# Varying a nanobody against a bacterial muconolactone isomerase domain protein

A histidine sits on a short loop between a helix and a strand of the target, a bacterial muconolactone isomerase domain-containing protein. Around it lies the site where a 125-residue nanobody is modelled to dock. Nothing here comes from a binding experiment: every structure and outcome is computed.

Target sequence: MQRETHAQSANPPTPTTKILAIGTLNPGVDPAAARAILPIEVRETVKLYLDGKIDQWYSLQGRPGVAFILNVTDAAAAHAMLEKLPLGQAHLMSFELTPLAPLNPLR

Starting nanobody: EVQLLESGGGEVQPGGSLRLSCAASGFTFSESSMSWYRQAPGKQREWVSTILVNGLGFYAESVKGRFTISRDNAKNTLYLQMSSLRAEDTAVYYCAKFETASDSTTYRSKIRAYWGQGTLVTVKP

The two are predicted to dock like this:
Amino acid sequence: MQRETHAQSANPPTPTTKILAIGTLNPGVDPAAARAILPIEVRETVKLYLDGKIDQWYSLQGRPGVAFILNVTDAAAAHAMLEKLPLGQAHLMSFELTPLAPLNPLR
Amino acid sequence: EVQLLESGGGEVQPGGSLRLSCAASGFTFSESSMSWYRQAPGKQREWVSTILVNGLGFYAESVKGRFTISRDNAKNTLYLQMSSLRAEDTAVYYCAKFETASDSTTYRSKIRAYWGQGTLVTVKP
């Protein structure tokens, strides 16, 4: 009876369930550096996929870059995880993160 | 404050060797990747080599097999062992460290670069 009898808040924010990460090469980077590191980058990305951190992965069409759908839901943790990949460590690629939730437009 | 100080440059004959050092301070060296870049007169700065936190090294094709990047985390020092030097290796060599800052509202990355003053390597023609 006394639990939550005072003003119910508005619907709670929908929690983040995925993060969209768009990775692009930094401006002015030497493509030779990216090319040299890319084979190990792919190997490390596969480890993240097998560990369940990356749900889906794609190449961008029409420009250099990647798109990941991440199972990691904390944006700071996702950023740190991606920055530890070889291209991130070498500062050749940067990611823009967009937290996502399931479509729930009637809330 | 991040500080990077290169040393070990000089003049060398073709086919010779040099070892460059970069003394680092102002950050946790063992948790940072490190890179070497070089700039020949009249040219843009170009990537030479990168070493990751786990010690794995990567190289530009023009130096692969001749240069070895390494680090000593106890001494906060980055190295570049150069061998079989050629005239086209003549350049100012820079130690580099990068860091990423996120925009707190969009989680976009901003890259900040730190460079040493450079050390000149001259390979005689």

Residues are numbered sequentially along each chain, without an antibody numbering scheme. The histidine is target H91, and the binder's CDR3 loop meets it through F98 and T100. Binder S33, in CDR1, hydrogen-bonds to target Q89, while CDR2 rests against target I37, I40 and P86. Each trial makes replacements in the parent sequence, meaning the best nanobody so far.

Trial 1. Is predicted binding gained or reduced with E to D at position 99? Result: Neither; it is about the same. This CDR3 residue only grazes target H91 at either length, which may be why a shorter acid is tolerated. Binder L56 loses its contact with target I40, and binder T100 its hydrogen bond to H91, at no evident cost. The parent sequence stays.

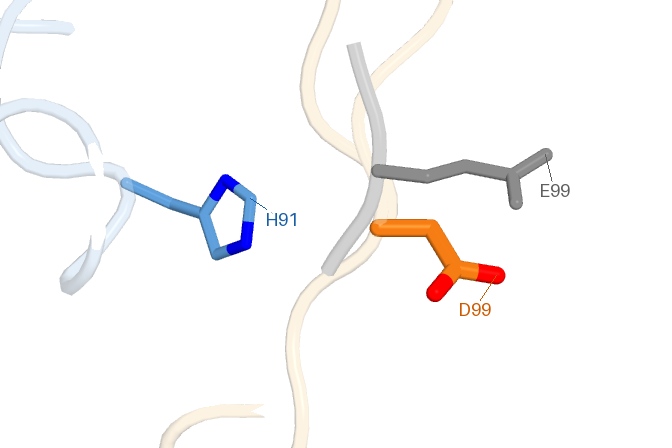
E to D at binder position 99 near target H91, with the old side chain gray, the new one orange and the target blue. Each close-up shows one of several predicted models, with close polar atoms joined by dashes; only those that persist from model to model count as bonds in the text.

Trial 2. Is affinity likely to rise or fall with T to Y at position 50 and T to M at position 106? Result: It is predicted to fall sharply. Binder T50 in CDR2 brushes target A90, and binder T106 in CDR3 brushes target L97. The variant has no reliable docked position. The larger side chains may not fit, though neither can be blamed alone, and both are dropped.

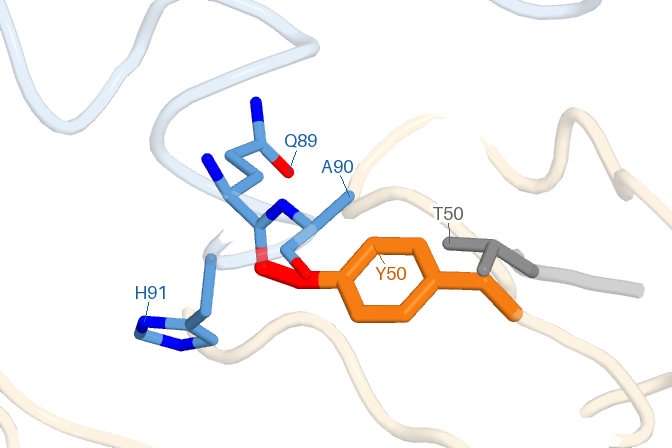
T to Y at position 50, with target Q89, A90 and H91.

Trial 3. Does S to N at position 33 give a binder at least as good as the parent sequence? Result: No, it is predicted to fall far short. Binder S33 packs against target Q89 and hydrogen-bonds to its backbone, whereas the asparagine variant cannot be placed with confidence. A small hydroxyl probably fits close to that backbone where a bulkier amide cannot. Serine stays.

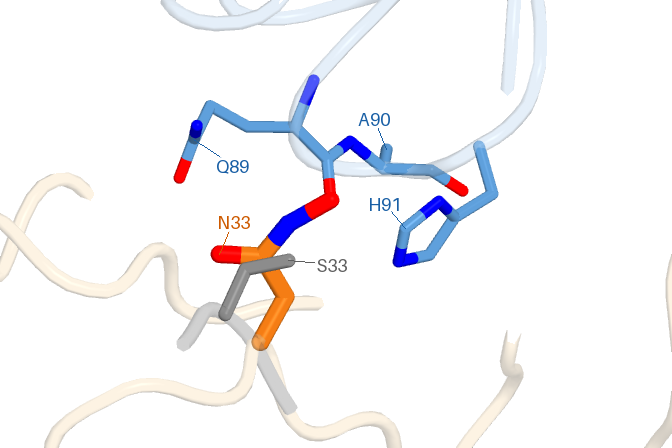
S to N at position 33, with target Q89, A90 and H91.

Trial 4. Is binding gained or reduced with S to L at position 33 and S to H at position 102? Result: Predicted binding is greatly reduced. Leucine has no hydroxyl to bond with the backbone of target Q89, while binder S102 has only a faint contact with target H79 to lose. The previous trial makes position 33 the likelier culprit, but the variant's docking is too uncertain to tell. Neither replacement is kept.

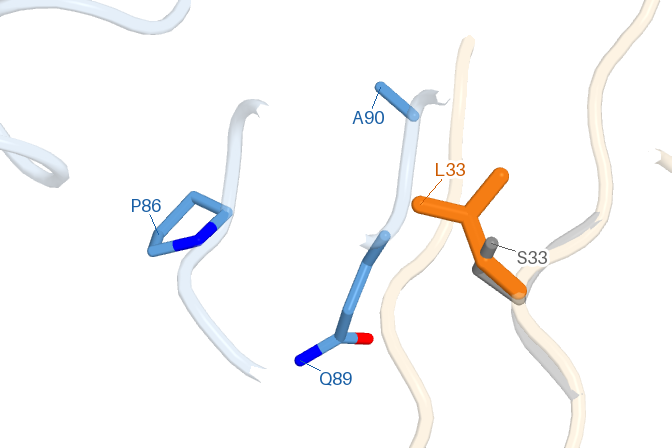
S to L at position 33, overlaid on the parent sequence's pose, with target P86, Q89 and A90.

Trial 5. Is a variant with F to L at position 58 and R to S at position 108 likely to gain or lose affinity? Result: Likely neither; predicted affinity holds. In CDR2, leucine keeps the contact with target I37 and trades I40 for P86. In CDR3, a hydrogen bond replaces the salt bridge to target E96. Elsewhere, binder W47 shifts its packing, binder Y107 gains a backbone bond to target L97, and binder F98 loses one to target H91. These exchanges may cancel out, and the parent sequence stays.

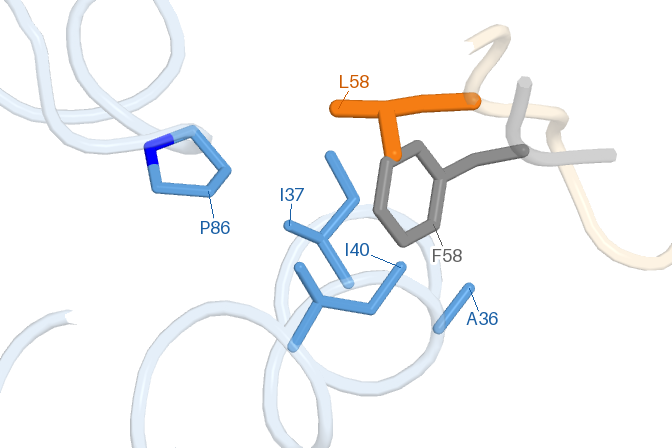
F to L at position 58, with target A36, I37, I40 and P86.

Trial 6. With A to I at position 101 and S to Y at position 102, does the binder at least match the parent sequence? Result: Yes, and it is predicted to surpass it. Position 101 has no lasting target contact before or after. Tyrosine, however, packs against target H79, a helix residue that serine hardly reaches, and binder Y107 gains a backbone hydrogen bond to target L97. The ring's broad surface plausibly helps, though its effect is not isolated. Both replacements enter the parent sequence.

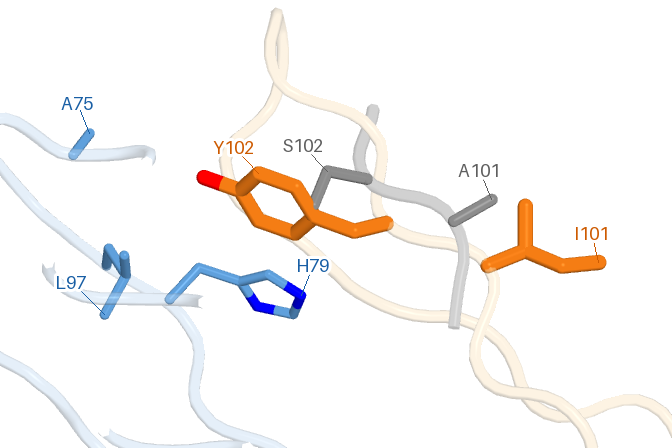
S to Y at position 102 and A to I at position 101, with target A75, H79 and L97.

Trial 7. Is binding gained or reduced with Y to L at position 102 and Y to F at position 107? Result: Computed binding is much reduced. Binder L102 still meets target H79 and adds A75 and L97. Binder F107 retains tyrosine's packing against target A75, L97 and P99, along with the backbone bond. Both tyrosine hydroxyls are gone, but the contacts do not explain the loss. The tyrosines stay.

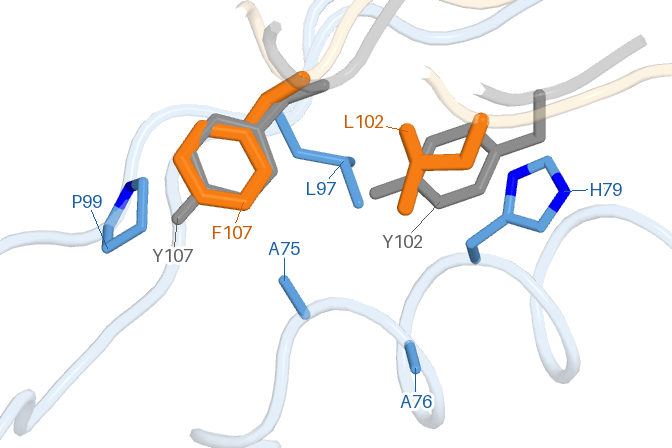
Y to F at position 107 and Y to L at position 102, with target A75, H79, L97 and P99.

Trial 8. Is affinity likely to rise or fall with Y to L at position 59 and I to V at position 111? Result: It is predicted to rise. Position 59 in CDR2 still skims target A36, and position 111 in CDR3 still leans on the target's loop residue N26. Both side chains shrink, yet the unchanged contacts offer no reason for the gain. The pair is carried forward.

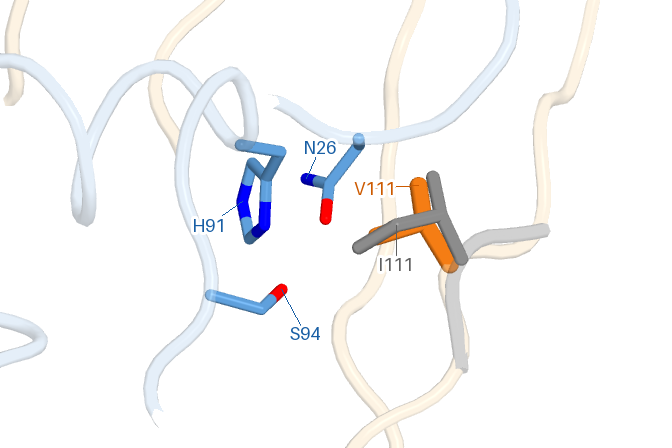
I to V at position 111, with target N26, H91 and S94.

Trial 9. Does a variant with L to Y at position 56 and S to Q at position 109 measure up to the parent sequence? Result: No, its predicted binding is far weaker. Tyrosine meets target I40 as leucine does. Glutamine turns serine's glancing contacts into packing against target S94 and F95, with hydrogen bonds to H79 and the F95 backbone. Binder Y102 also gains contacts, but binder Y107 loses target A75 and binder V111 loses target N26. The longer side chain may displace CDR3, although position 56 could contribute. Both replacements are dropped.

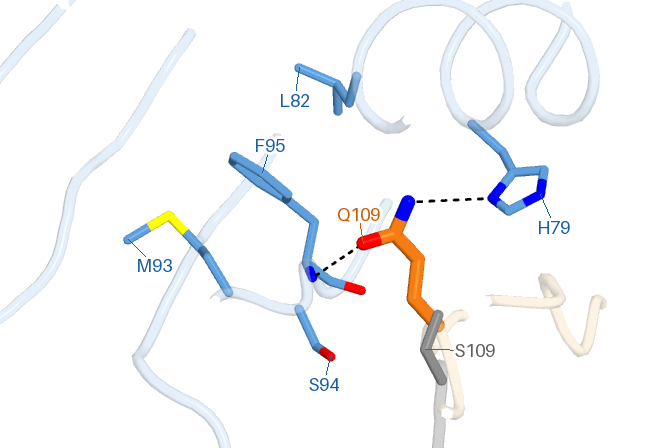
S to Q at position 109, with target H79, S94 and F95.

Trial 10. Is binding gained or reduced with L to F at position 52? Result: A gain is predicted. This CDR2 leucine lies against target P86, Q89 and A90, and phenylalanine keeps those partners while reaching target I37. The larger nonpolar ring appears to bridge two helical parts of the site, outweighing the loss of binder L56's contact with target I40 and binder T100's backbone bond to target H91. F52 joins the parent sequence.

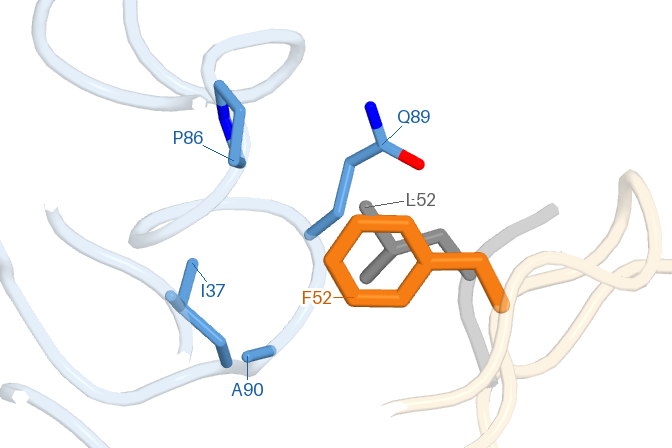
L to F at position 52, with target I37, P86, Q89 and A90.

Trial 11. Is the binder likely to gain or lose affinity with Y to W at position 102 and S to R at position 109? Result: It is expected to lose a great deal. Tryptophan keeps target H79 and adds L97. Arginine, replacing a barely engaged serine, forms a salt bridge with target E83 and a hydrogen bond to S94. Meanwhile, binder F52 and V111 lose target I37 and N26, respectively, suggesting that the added bulk shifts the fit elsewhere. The parent sequence stays.

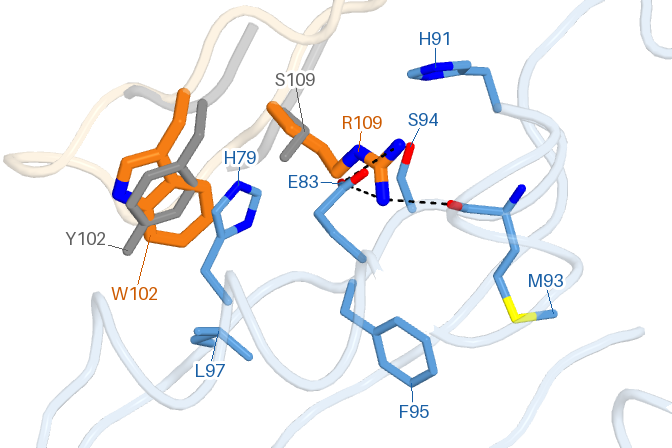
S to R at position 109 and Y to W at position 102, with target H79, E83, S94 and L97.

Trial 12. With S to L at position 33 and F to N at position 58, is the binder at least as good as the parent sequence? Result: No, it is predicted to be far worse. The replacements remove the hydroxyl that bonds to target Q89 and the ring that covers target A36, I37 and I40, and no trustworthy complex emerges. Polar asparagine probably suits that nonpolar patch poorly, but position 33 could account for the drop alone. Neither is kept.

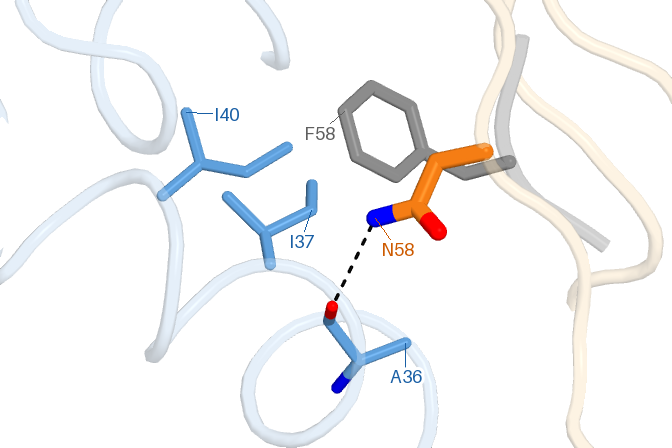
F to N at position 58, with target A36, I37 and I40.

Trial 13. Is binding gained or reduced with F to Y at position 52? Result: Modelled binding is sharply reduced. Tyrosine still lies against target P86, Q89 and A90 and adds a hydrogen bond to the P86 backbone, but it loses target I37. Accommodating a hydroxyl in this largely nonpolar spot seems to cost more than the bond returns. Phenylalanine stays.

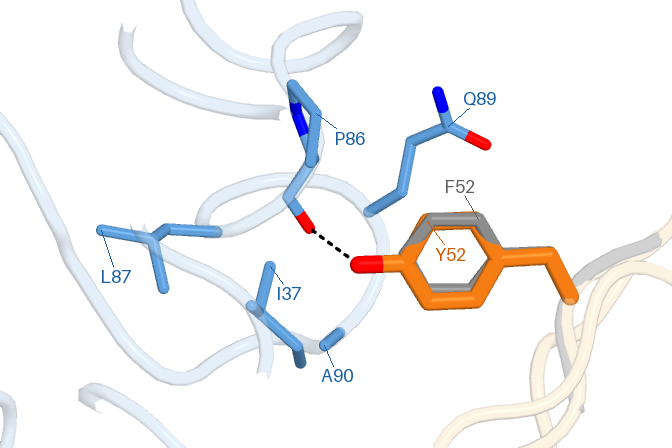
F to Y at position 52, with target I37, P86, Q89 and A90.

Trial 14. Is affinity likely to rise or fall with F to L at position 98 and Y to V at position 102? Result: It is predicted to fall. Binder L98 preserves the packing and backbone bond with target H91, binder V102 still meets target H79, and neighbouring CDR3 residues add contacts. Aromatic rings may cover these histidines better, but the contacts alone do not explain the decline. Both rings are retained.

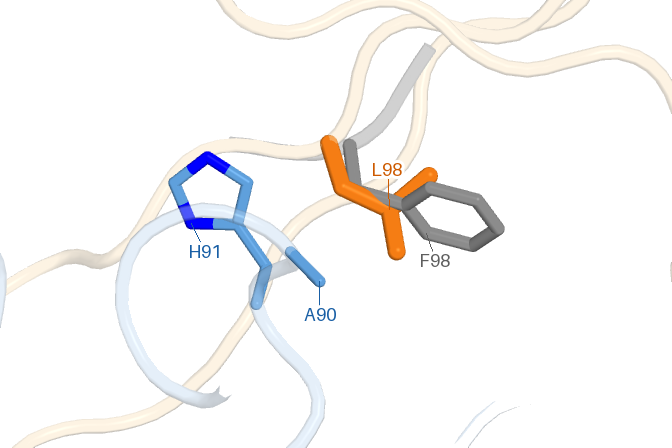
F to L at position 98, with target A90 and H91.

Trial 15. Does a variant with F to L at position 52 and L to R at position 56 clear the bar set by the parent sequence? Result: No, its predicted binding falls short. Leucine gives up target I37 and A90, reversing the replacement from trial 10. Arginine packs against target I40, which binder L56 now only grazes, but brings its positive charge close to target R43. Repulsion may add to the cost of losing the ring. The parent sequence stays.

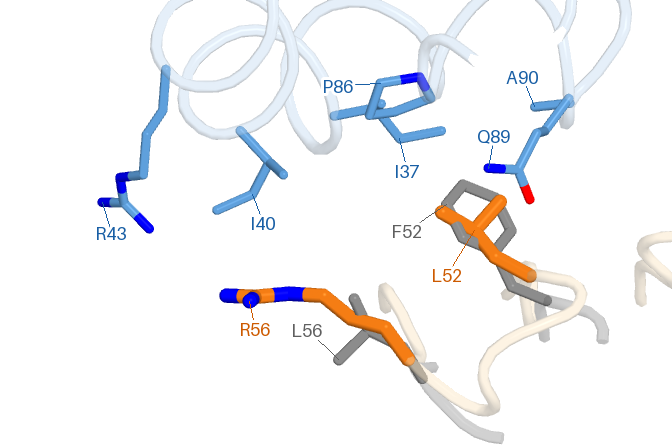
F to L at position 52 and L to R at position 56, with target I37, I40, R43 and P86.

Trial 16. Is binding gained or reduced with Y to L at position 102 and S to I at position 109? Result: Predicted binding is heavily reduced. In the parent sequence, binder Y102 rests on target H79, and binder S109 lightly touches target H79, S94 and F95. The variant's placement is too uncertain to read contacts from. Losing the ring, crowding position 109, or both may be responsible, and neither replacement is kept.

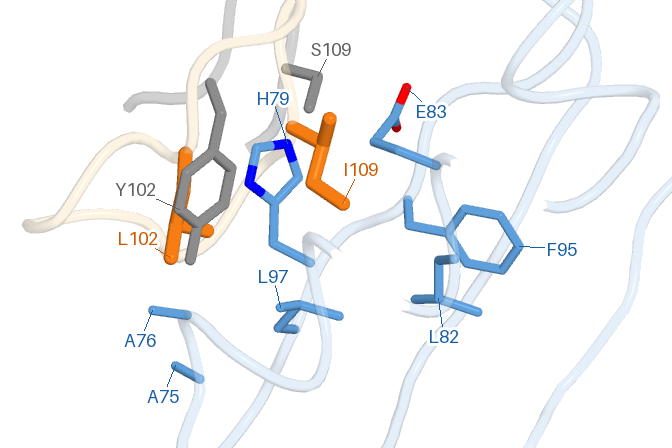
Y to L at position 102 and S to I at position 109, with target H79, E83, F95 and L97.

The best design overall comes from trial 10 and carries F52, L59, I101, Y102 and V111. It is predicted to bind far better than the starting nanobody.

Final sequence: EVQLLESGGGEVQPGGSLRLSCAASGFTFSESSMSWYRQAPGKQREWVSTIFVNGLGFLAESVKGRFTISRDNAKNTLYLQMSSLRAEDTAVYYCAKFETIYDSTTYRSKVRAYWGQGTLVTVKP

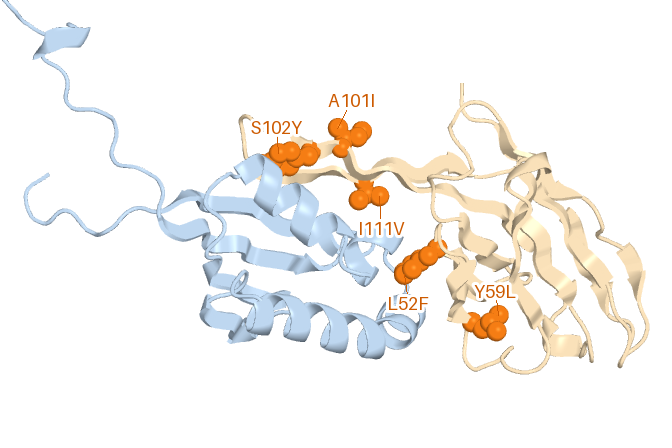
The whole final complex, with the target pale blue, the binder pale orange and side chains that differ from the start as orange spheres.

Against this target, the predictions favor nonpolar side chains over the helical patch formed by target A36, I37, I40 and P86. Binder framework residue W47 covers one edge, phenylalanine is the best residue tried at position 52, and position 58 appears to accept phenylalanine or leucine. They also favor a small serine at binder position 33, bonded to the backbone of target Q89.

In CDR3, the favored arrangement puts binder F98 against target H91, binder Y102 against target H79 and binder Y107 along the strand at target L97, with binder V111 on target N26. That evidence comes from paired replacements, as does the hint that binder R108's salt bridge is dispensable.

The predictions argue against larger residues at binder position 33 and a hydroxyl on the ring at 52, and more tentatively against bulk at 109 or positive charge at 56. Extra hydrogen bonds and salt bridges are no assurance of better predicted binding, particularly when existing packing is lost along the way.